Side-chain changes in a nanobody modelled against protein C10-like from Styela clava

The target, protein C10-like (possibly a single domain of it), had the sequence: MTSAVPLQEIKNILLEIIHELGREDNAIVLNQFTDRRDNDAVALAQNVFPFIAKIEQDVIGRHGFTPNERGLLEFVHCVRFYEDQNEEIARMHSRIRSYYLPPMKF

The starting binder, a 118-residue nanobody, had the sequence: QVQLQESGGGLVQPGGSLRLSCIASGRTFSTYLVGWFRQVPGKERTFVSGIRTSDGSTYYVNSVKGRFTISRDRAKNTVYLQMNSLKPEDTAVYYCAAFDRDPPLFYWGQGTQVTVSS

The two are predicted to dock like this:
């Protein structure tokens, strides 16, 4: 299940996602979740993950992917196709993943 | 996609035991946390117990510590919740849940009913 999407297009999409996640208005919302750091995994799943996923879905939707969970899965498969062979792709993907990998306290 | 299937629920008297199972199928290699939540009608789902996949660390809500034990069989892609010393307040629908990080998606099973009543 290899990607037909060119490497440069994947790079452009990743950079756009990183830009959007770093926007001031998004950072304020994400900091509110972090500042209210409770260990209710349901609250994290209901607020943090959907917020980040929506940003990613909107960006990929502007680049020909379906802007939903299935499209995001397809996009990530494309990223993984290049990730093992391209250190820049791996770093950009890791930076995006850092938004939803902090240790969860229960 | 990850598909989760729970089993092992049922009716039990106070002080009894049940063992819940959650079998995962599909793509599971990016799963960060697998665990159990429970829901009483009219209330939100609440965390019960979980295992972090990277190191096997286990987590419990205070109300079940010492009574519930979570474990994993990696070969069978199965997570278990051994529930001992059950109380009426443990009555709920129990959901298996997996937190994926790639993409950041949350997967739920369909739930299994646990009823603790005399």
């Amino acid at each position: 299940m290899t990607s037909a999407v060119p490497l440069q297009e994947i790079k452009n999409i990743l950079l756009e996602i990183i830009h959007e996640l770093g926007r001031e208005d998004n950072a304020i919302v994400l900091n509110q979740f972090t500042d209210r750091r409770d260990n209710d995994a349901v609250a994290l799943a209901q607020n943090v993950f959907p917020f980040i996923a929506k940003i990613e879905q909107d960006v990929i939707g502007r680049h020909g992917f379906t802007p939903n969970e299935r499209g995001l899965l397809e996009f990530v498969h494309c990223v993984r196709f290049y990730e093992d062979q391209n250190e820049e792709i791996a770093r950009m993907h890791s930076r995006i993943r850092s938004y939803y990998l902090p240790p969860m306290k229960f | 996609q990850v598909q989760l299937q729970e089993s092992g629920g049922g009716l039990v008297q106070p002080g009894g035991s049940l063992r819940l199972s959650c079998i995962a199928s599909g793509r599971t290699f990016s799963t960060y946390l697998v665990g159990w939540f429970r829901q009483v009608p009219g209330k939100e789902r609440t965390f019960v117990s979980g295992i972090r996949t990277s190191d096997g660390s286990t987590y419990y809500v205070n109300s079940v510590k010492g009574r519930f034990t979570i474990s994993r069989d990696r070969a069978k892609n199965t997570v278990y919740l051994q529930m001992n010393s059950l109380k009426p307040e443990d009555t709920a629908v129990y959901y298996c849940a997996a937190f994926d990080r790639d993409p950041p998606l949350f997967y739920w099973g369909q739930g299994t009913q646990v009823t603790v009543s005399s």

The site lay on a largely helical surface of the target, where nonpolar residues such as F49, I52, L72, L73, F75 and V76 mingled with E56, E69, R80, H93 and Y100. Every statement about binding was inferred from predicted structures, and nothing was measured. Residues are numbered sequentially along each chain, without an antibody numbering scheme. Each trial was compared with the parent, the best design up to that point. The starting nanobody could not be placed on the target with confidence.

Trial 1, L33->M in CDR1, was predicted to improve binding. The nanobody now took up a defined pose, with M33 against M104 and F106 in the target's C-terminal tail. Flexible methionine may have fitted these nonpolar groups more easily than branched leucine, although there was no earlier pose to compare. This design became the parent.

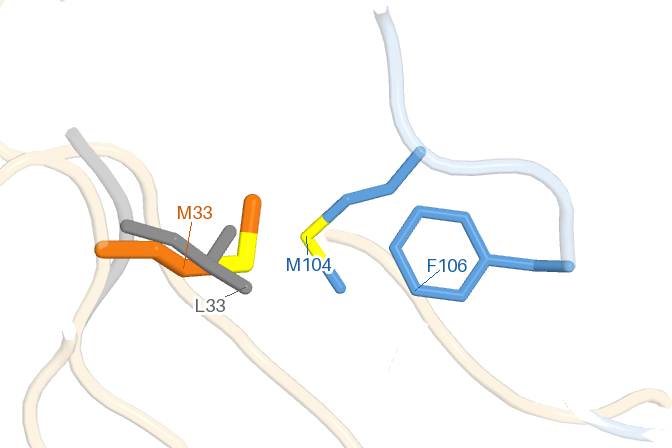
L33->M beside target M104 and F106, with the old side chain in gray, the new one in orange and target residues in blue. Each close-up shows one of several predicted models, with close polar atoms joined by dashes; the text counts only contacts that most of the models share.

In trial 2, Y59->D in CDR2 left predicted binding about the same. Both tyrosine and aspartate rested on target F106, suggesting that this contact did not need a ring. A few contacts elsewhere lapsed, and the parent was retained.

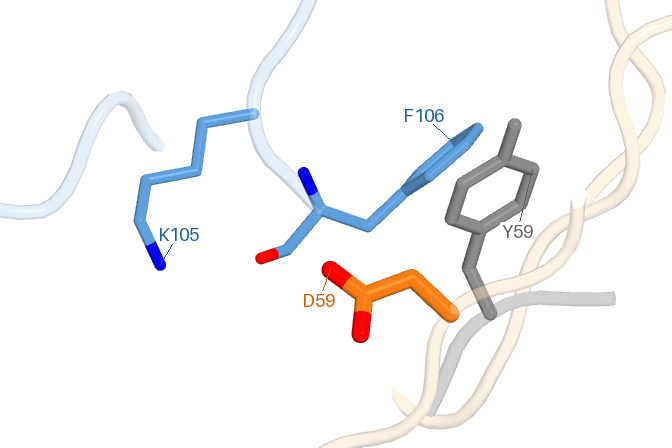
Y59->D with target K105 and F106.

R101->S in CDR3 gave a better predicted binder in trial 3 and was carried forward. Like arginine, serine packed on target L101 and hydrogen-bonded through its backbone to Y100, so the long, charged side chain was apparently dispensable. Neighbouring binder D102 gained contact with target R97 while some contacts with the tail disappeared, but these shifts did not clearly explain the gain.

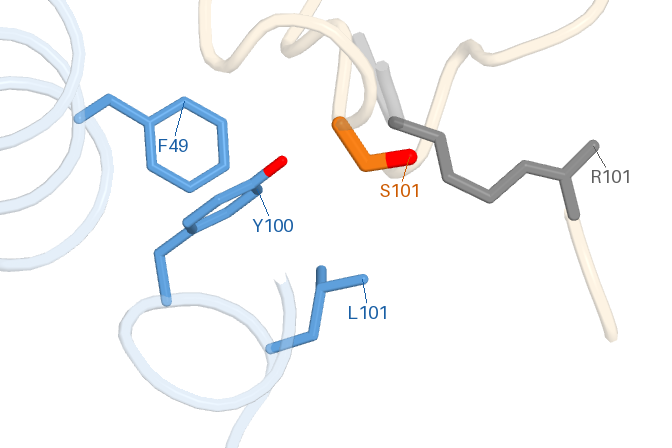
R101->S with target F49, Y100 and L101.

Trial 4, L105->H in CDR3, was predicted to impair binding severely and was discarded. Leucine had lain against target E69 and L73, whereas the histidine variant had no reliable pose. A polar, rigid ring was probably a poor substitute for an aliphatic group on this surface.

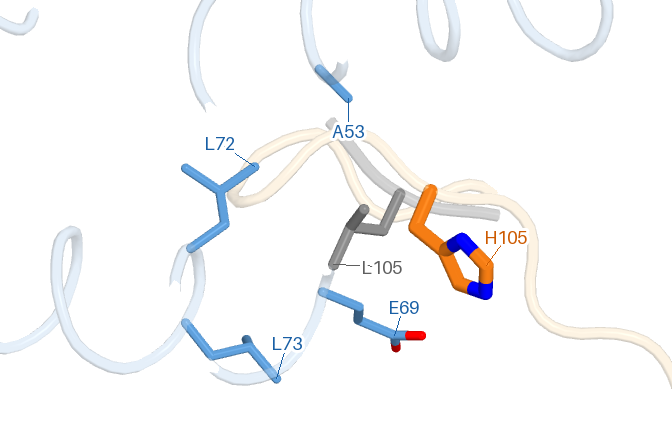
L105->H laid onto the parent's pose, with target A53, E69, L72 and L73.

The CDR3 pair D100->G + P103->L outperformed the parent in silico in trial 5 and replaced it. Position 100 only grazed the target before and after. L103 kept proline's packing on target L72, L73 and V76 and added a backbone hydrogen bond to Y100, plausibly because leucine has the amide hydrogen that proline lacks. Removing a charge near target F49 might also have helped, and the two effects could not be separated.

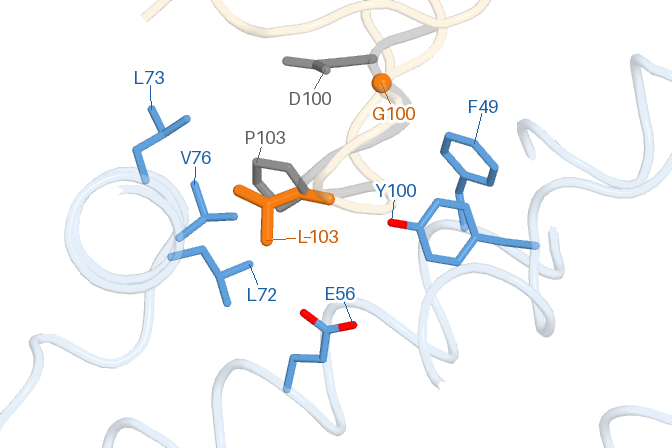
D100->G + P103->L with target F49, E56, L72, L73, V76 and Y100.

F99->L, at the base of CDR3, made no appreciable difference to predicted binding in trial 6. Leucine still reached target L44 and F49, though no longer A45, so a smaller nonpolar group seemed sufficient. The parent stayed as it was.

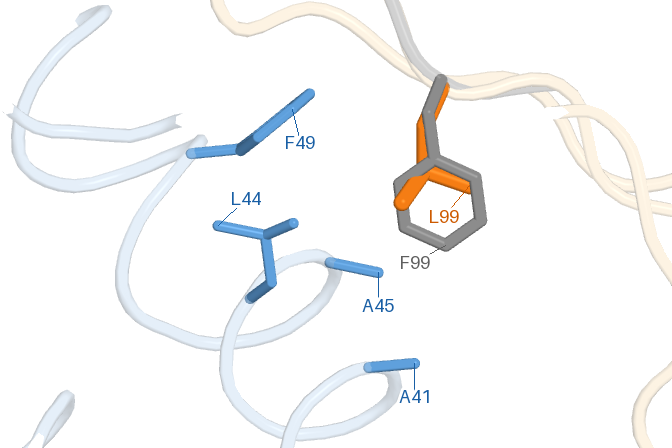
F99->L with target A41, L44, A45 and F49.

With Y107->G in trial 7, the nanobody was expected to be a weaker binder, and the change was dropped. This CDR3 tyrosine had both packed on and hydrogen-bonded to target E69, while glycine made no lasting contact. The backbone bond from binder S101 to target Y100 also vanished, hinting that the tyrosine helped steady the loop.

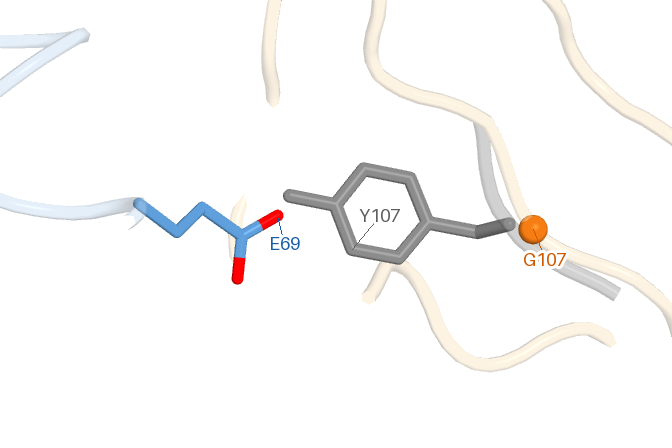
Y107->G with target E69.

Trial 8, P104->K in CDR3, was predicted to bind far worse and was rejected. Proline had nestled among target F49, I52, A53, E56 and Y100, but with lysine no dependable pose emerged. Even with acidic E56 nearby, this mostly nonpolar recess probably could not accommodate a long, charged chain.

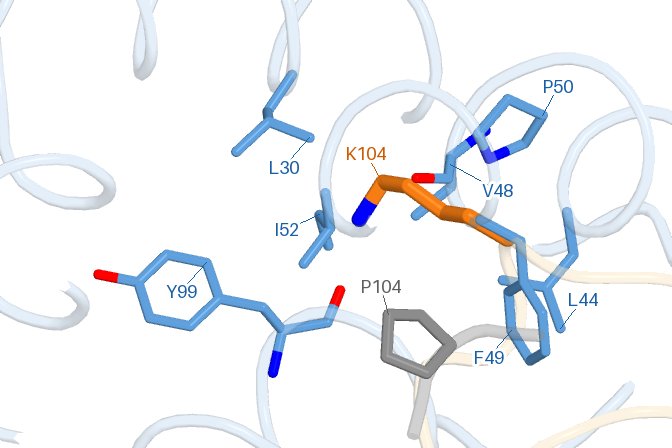
P104->K laid onto the parent's pose, with target residues including L44, F49, P50 and I52.

Trial 9, P104->A, was predicted to improve binding greatly and supplied the next parent. Alanine gave up contact with target A53 and E56, kept F49, I52 and Y100, and formed a backbone hydrogen bond to Y100. Binder L103 meanwhile left target L73 and reached E56 and F75. A small side chain with a free backbone amide appeared to let the loop seat better.

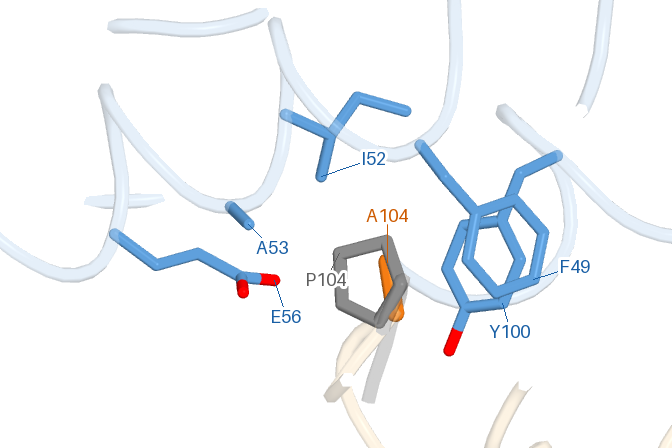
P104->A with target F49, I52, A53, E56 and Y100.

L103->F produced a better predicted binder in trial 10 and was adopted. Phenylalanine preserved the backbone bond to target Y100 and the packing on E56, F75, V76, H93 and I96, while exchanging L72 for L14 and V79. The larger ring seemed to fill a hydrophobic pocket between the helices more completely.

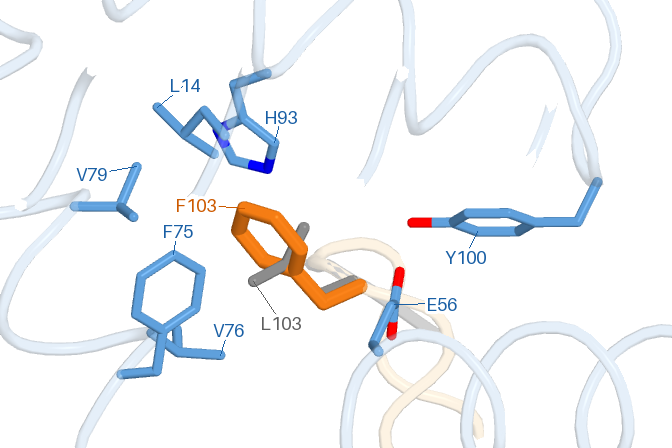
L103->F with target L14, E56, F75, V76, V79, H93 and Y100.

In trial 11, F29->D + G100->L + F103->V underperformed the parent by a wide margin in silico and was set aside. The pose shifted. In CDR1, aspartate lost phenylalanine's hold on target L73, V76 and H77, and L100 only brushed the surface. V103 kept its backbone bond but packed on just L72 and V76. Either lost ring could have been costly, though no single change could be blamed.

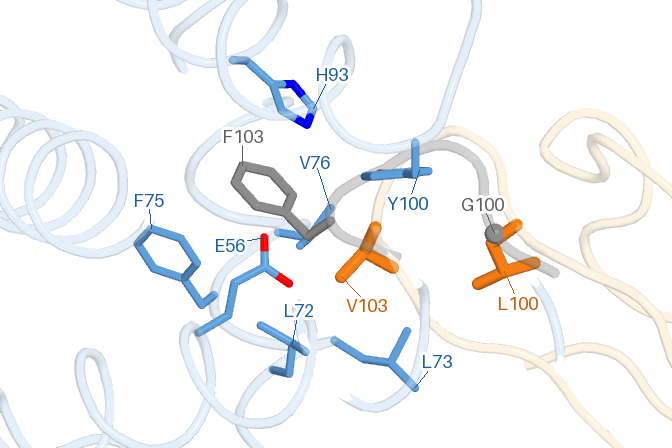
G100->L + F103->V with target E56, L72, L73, F75, V76, H93 and Y100.

F103->R, in trial 12, was expected to be a much weaker binder and was not kept. Where phenylalanine had occupied the pocket lined by target L14, F75, V79 and I96, arginine yielded no trustworthy pose. Size alone was evidently insufficient, and burying a charge among these residues was the likely penalty.

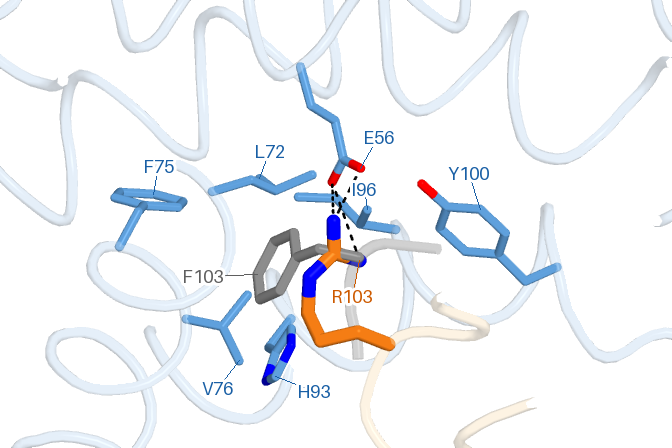
F103->R with target E56, L72, F75, V76, H93, I96 and Y100.

Trial 13, F106->Y in CDR3, was predicted to bind worse, so the parent stood. Tyrosine retained target F49 and P50 and added A53. Binder R27 gained contacts, including a salt bridge to target E74, but binder F29, M33 and F47 each lost packing. The hydroxyl, which found no steady hydrogen-bond partner on the target, may have nudged the nanobody out of its better fit.

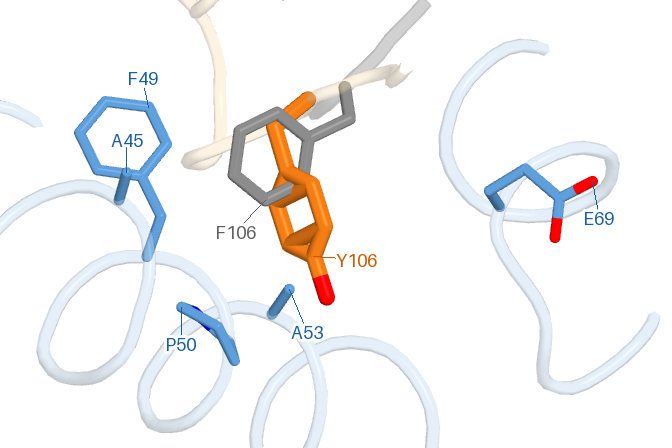
F106->Y with target A45, F49, P50, A53 and E69.

The reversal A104->P in trial 14 was predicted to impair binding sharply and was discarded. Proline regained target A53 and E56 but lost the backbone bond to Y100, and CDR1 contacts moved toward the target's tail. Together with trial 9, this suggested that the bond and the loop's shape mattered more than extra packing.

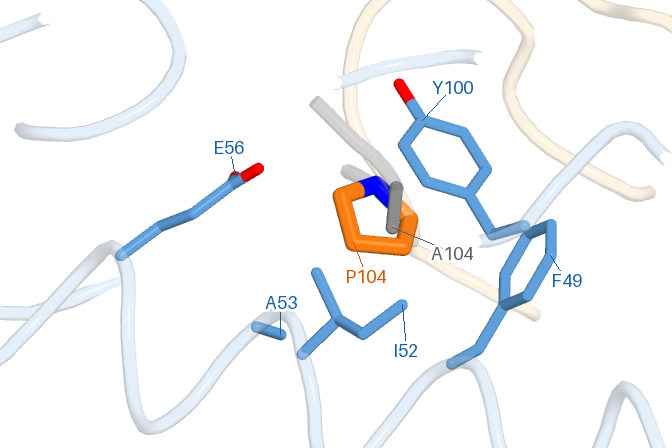
A104->P with target F49, I52, A53, E56 and Y100.

L105->R made a far poorer predicted binder in trial 15 and was also dropped. Leucine had covered target E69, L72 and L73, whereas arginine touched only L73 and formed no salt bridge with E69. As with histidine, a polar replacement seemed unable to reproduce leucine's fit.

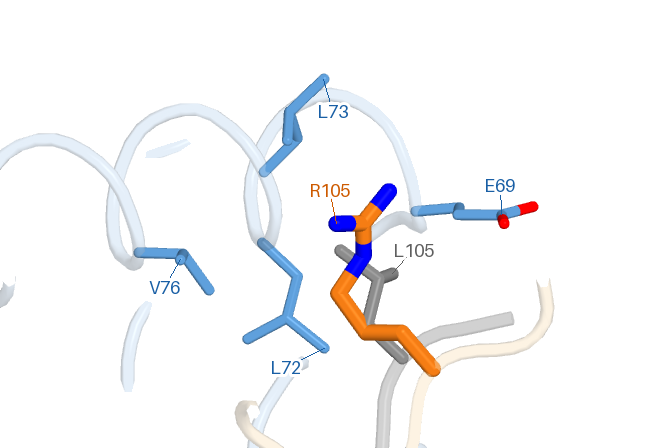
L105->R with target E69, L72, L73 and V76.

In trial 16, Y59->H + A104->D was predicted to bind much worse, leaving the parent in place. Histidine touched target A41 as tyrosine had. Aspartate remained among target F49, I52 and Y100, but the backbone bonds to Y100 from binder positions 101 and 104 were lost. A carboxylate in this recess, near acidic E56, was the more plausible cause, although it was not tested alone.

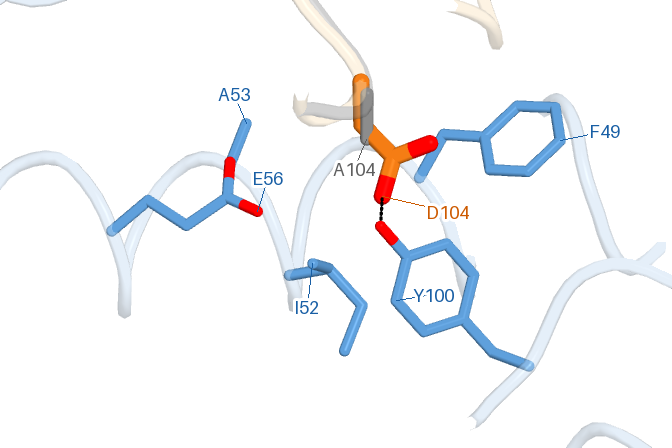
A104->D with target F49, I52, A53, E56 and Y100.

Trial 17, F103->L + Y107->H, fell far short of the parent in silico and was rejected. Leucine no longer reached target L14, E56 or V79, consistent with the preference for phenylalanine in trial 10. Histidine traded tyrosine's packing on target L73 for a hydrogen bond to E69, and binder positions 105 and 106 lost contacts too. Both changes may have contributed.

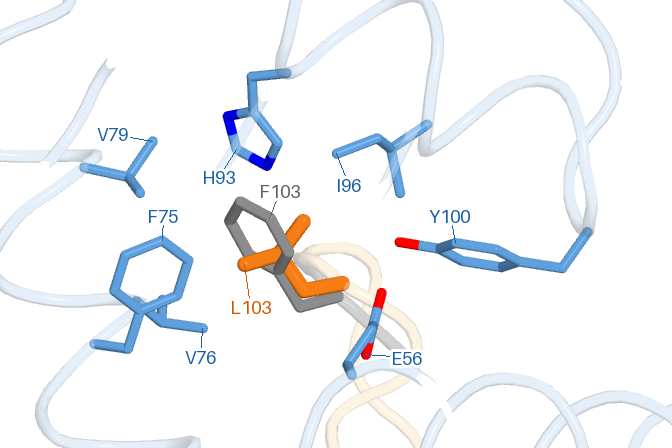
F103->L with target E56, F75, V76, V79, H93, I96 and Y100.

F99->L + G100->F + F106->V was expected to be a stronger binder in trial 18 and was accepted. L99 kept target A45 and F49, F100 only skimmed F49, and V106 held F49 while releasing P50. Elsewhere, binder V2, Y32 and Y59 gained packing on target L73, F49 and V42, respectively. F99->L alone had been neutral in an earlier parent, but the contacts did not reveal which change was responsible here.

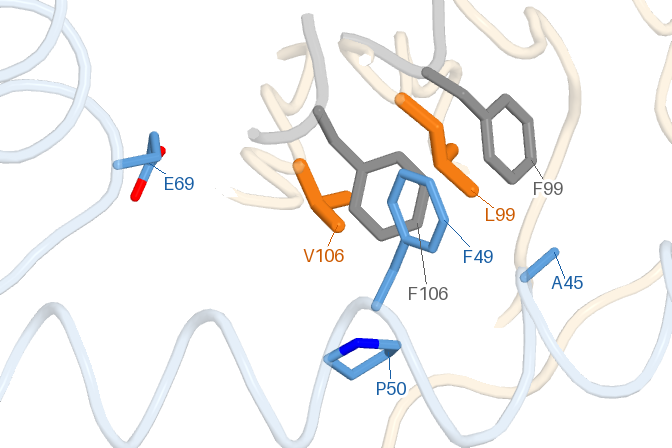
F99->L + F106->V with target A45, F49, P50 and E69.

This design was the best overall, with a confidently modelled interface and far better predicted binding than the start. It carried L33->M + F99->L + D100->F + R101->S + P103->F + P104->A + F106->V, giving the sequence: QVQLQESGGGLVQPGGSLRLSCIASGRTFSTYMVGWFRQVPGKERTFVSGIRTSDGSTYYVNSVKGRFTISRDRAKNTVYLQMNSLKPEDTAVYYCAALFSDFALVYWGQGTQVTVSS

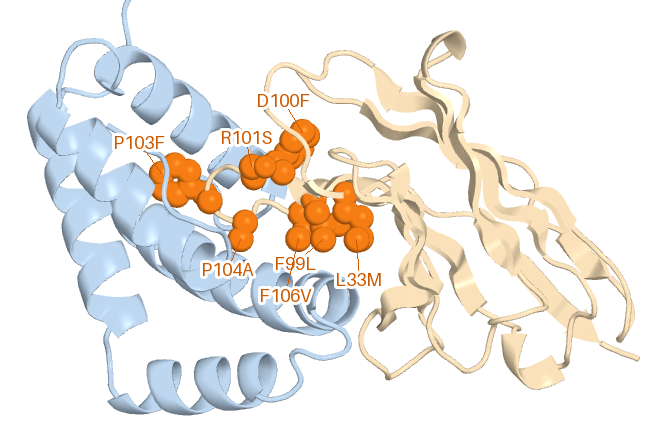
The final complex, with the target in pale blue, the binder in pale orange and side chains that differ from the start as orange spheres.

Taken together, the predictions favored an interface carried by CDR3: a large, nonpolar aromatic at binder position 103 in the pocket around target L14, F75, V79 and I96; a small, uncharged residue at 104 against F49 and I52; and leucine at 105 on L72 and L73. The backbone of binder positions 101, 103 and 104 hydrogen-bonded to target Y100, and serine was preferred to arginine at 101. Tyrosine at 107 was worth keeping near target E69 and L73, while nonpolar side chains suited 99 and 106 beside F49. The final model also paired binder D102 with target R80 and H93, and laid binder F29 across L73, V76 and H77 and F47 across V42, A45 and Q46, although none of these was varied alone. The predictions argued against charged or polar side chains at 103 to 105, proline at 104, tyrosine at 106 and glycine at 107.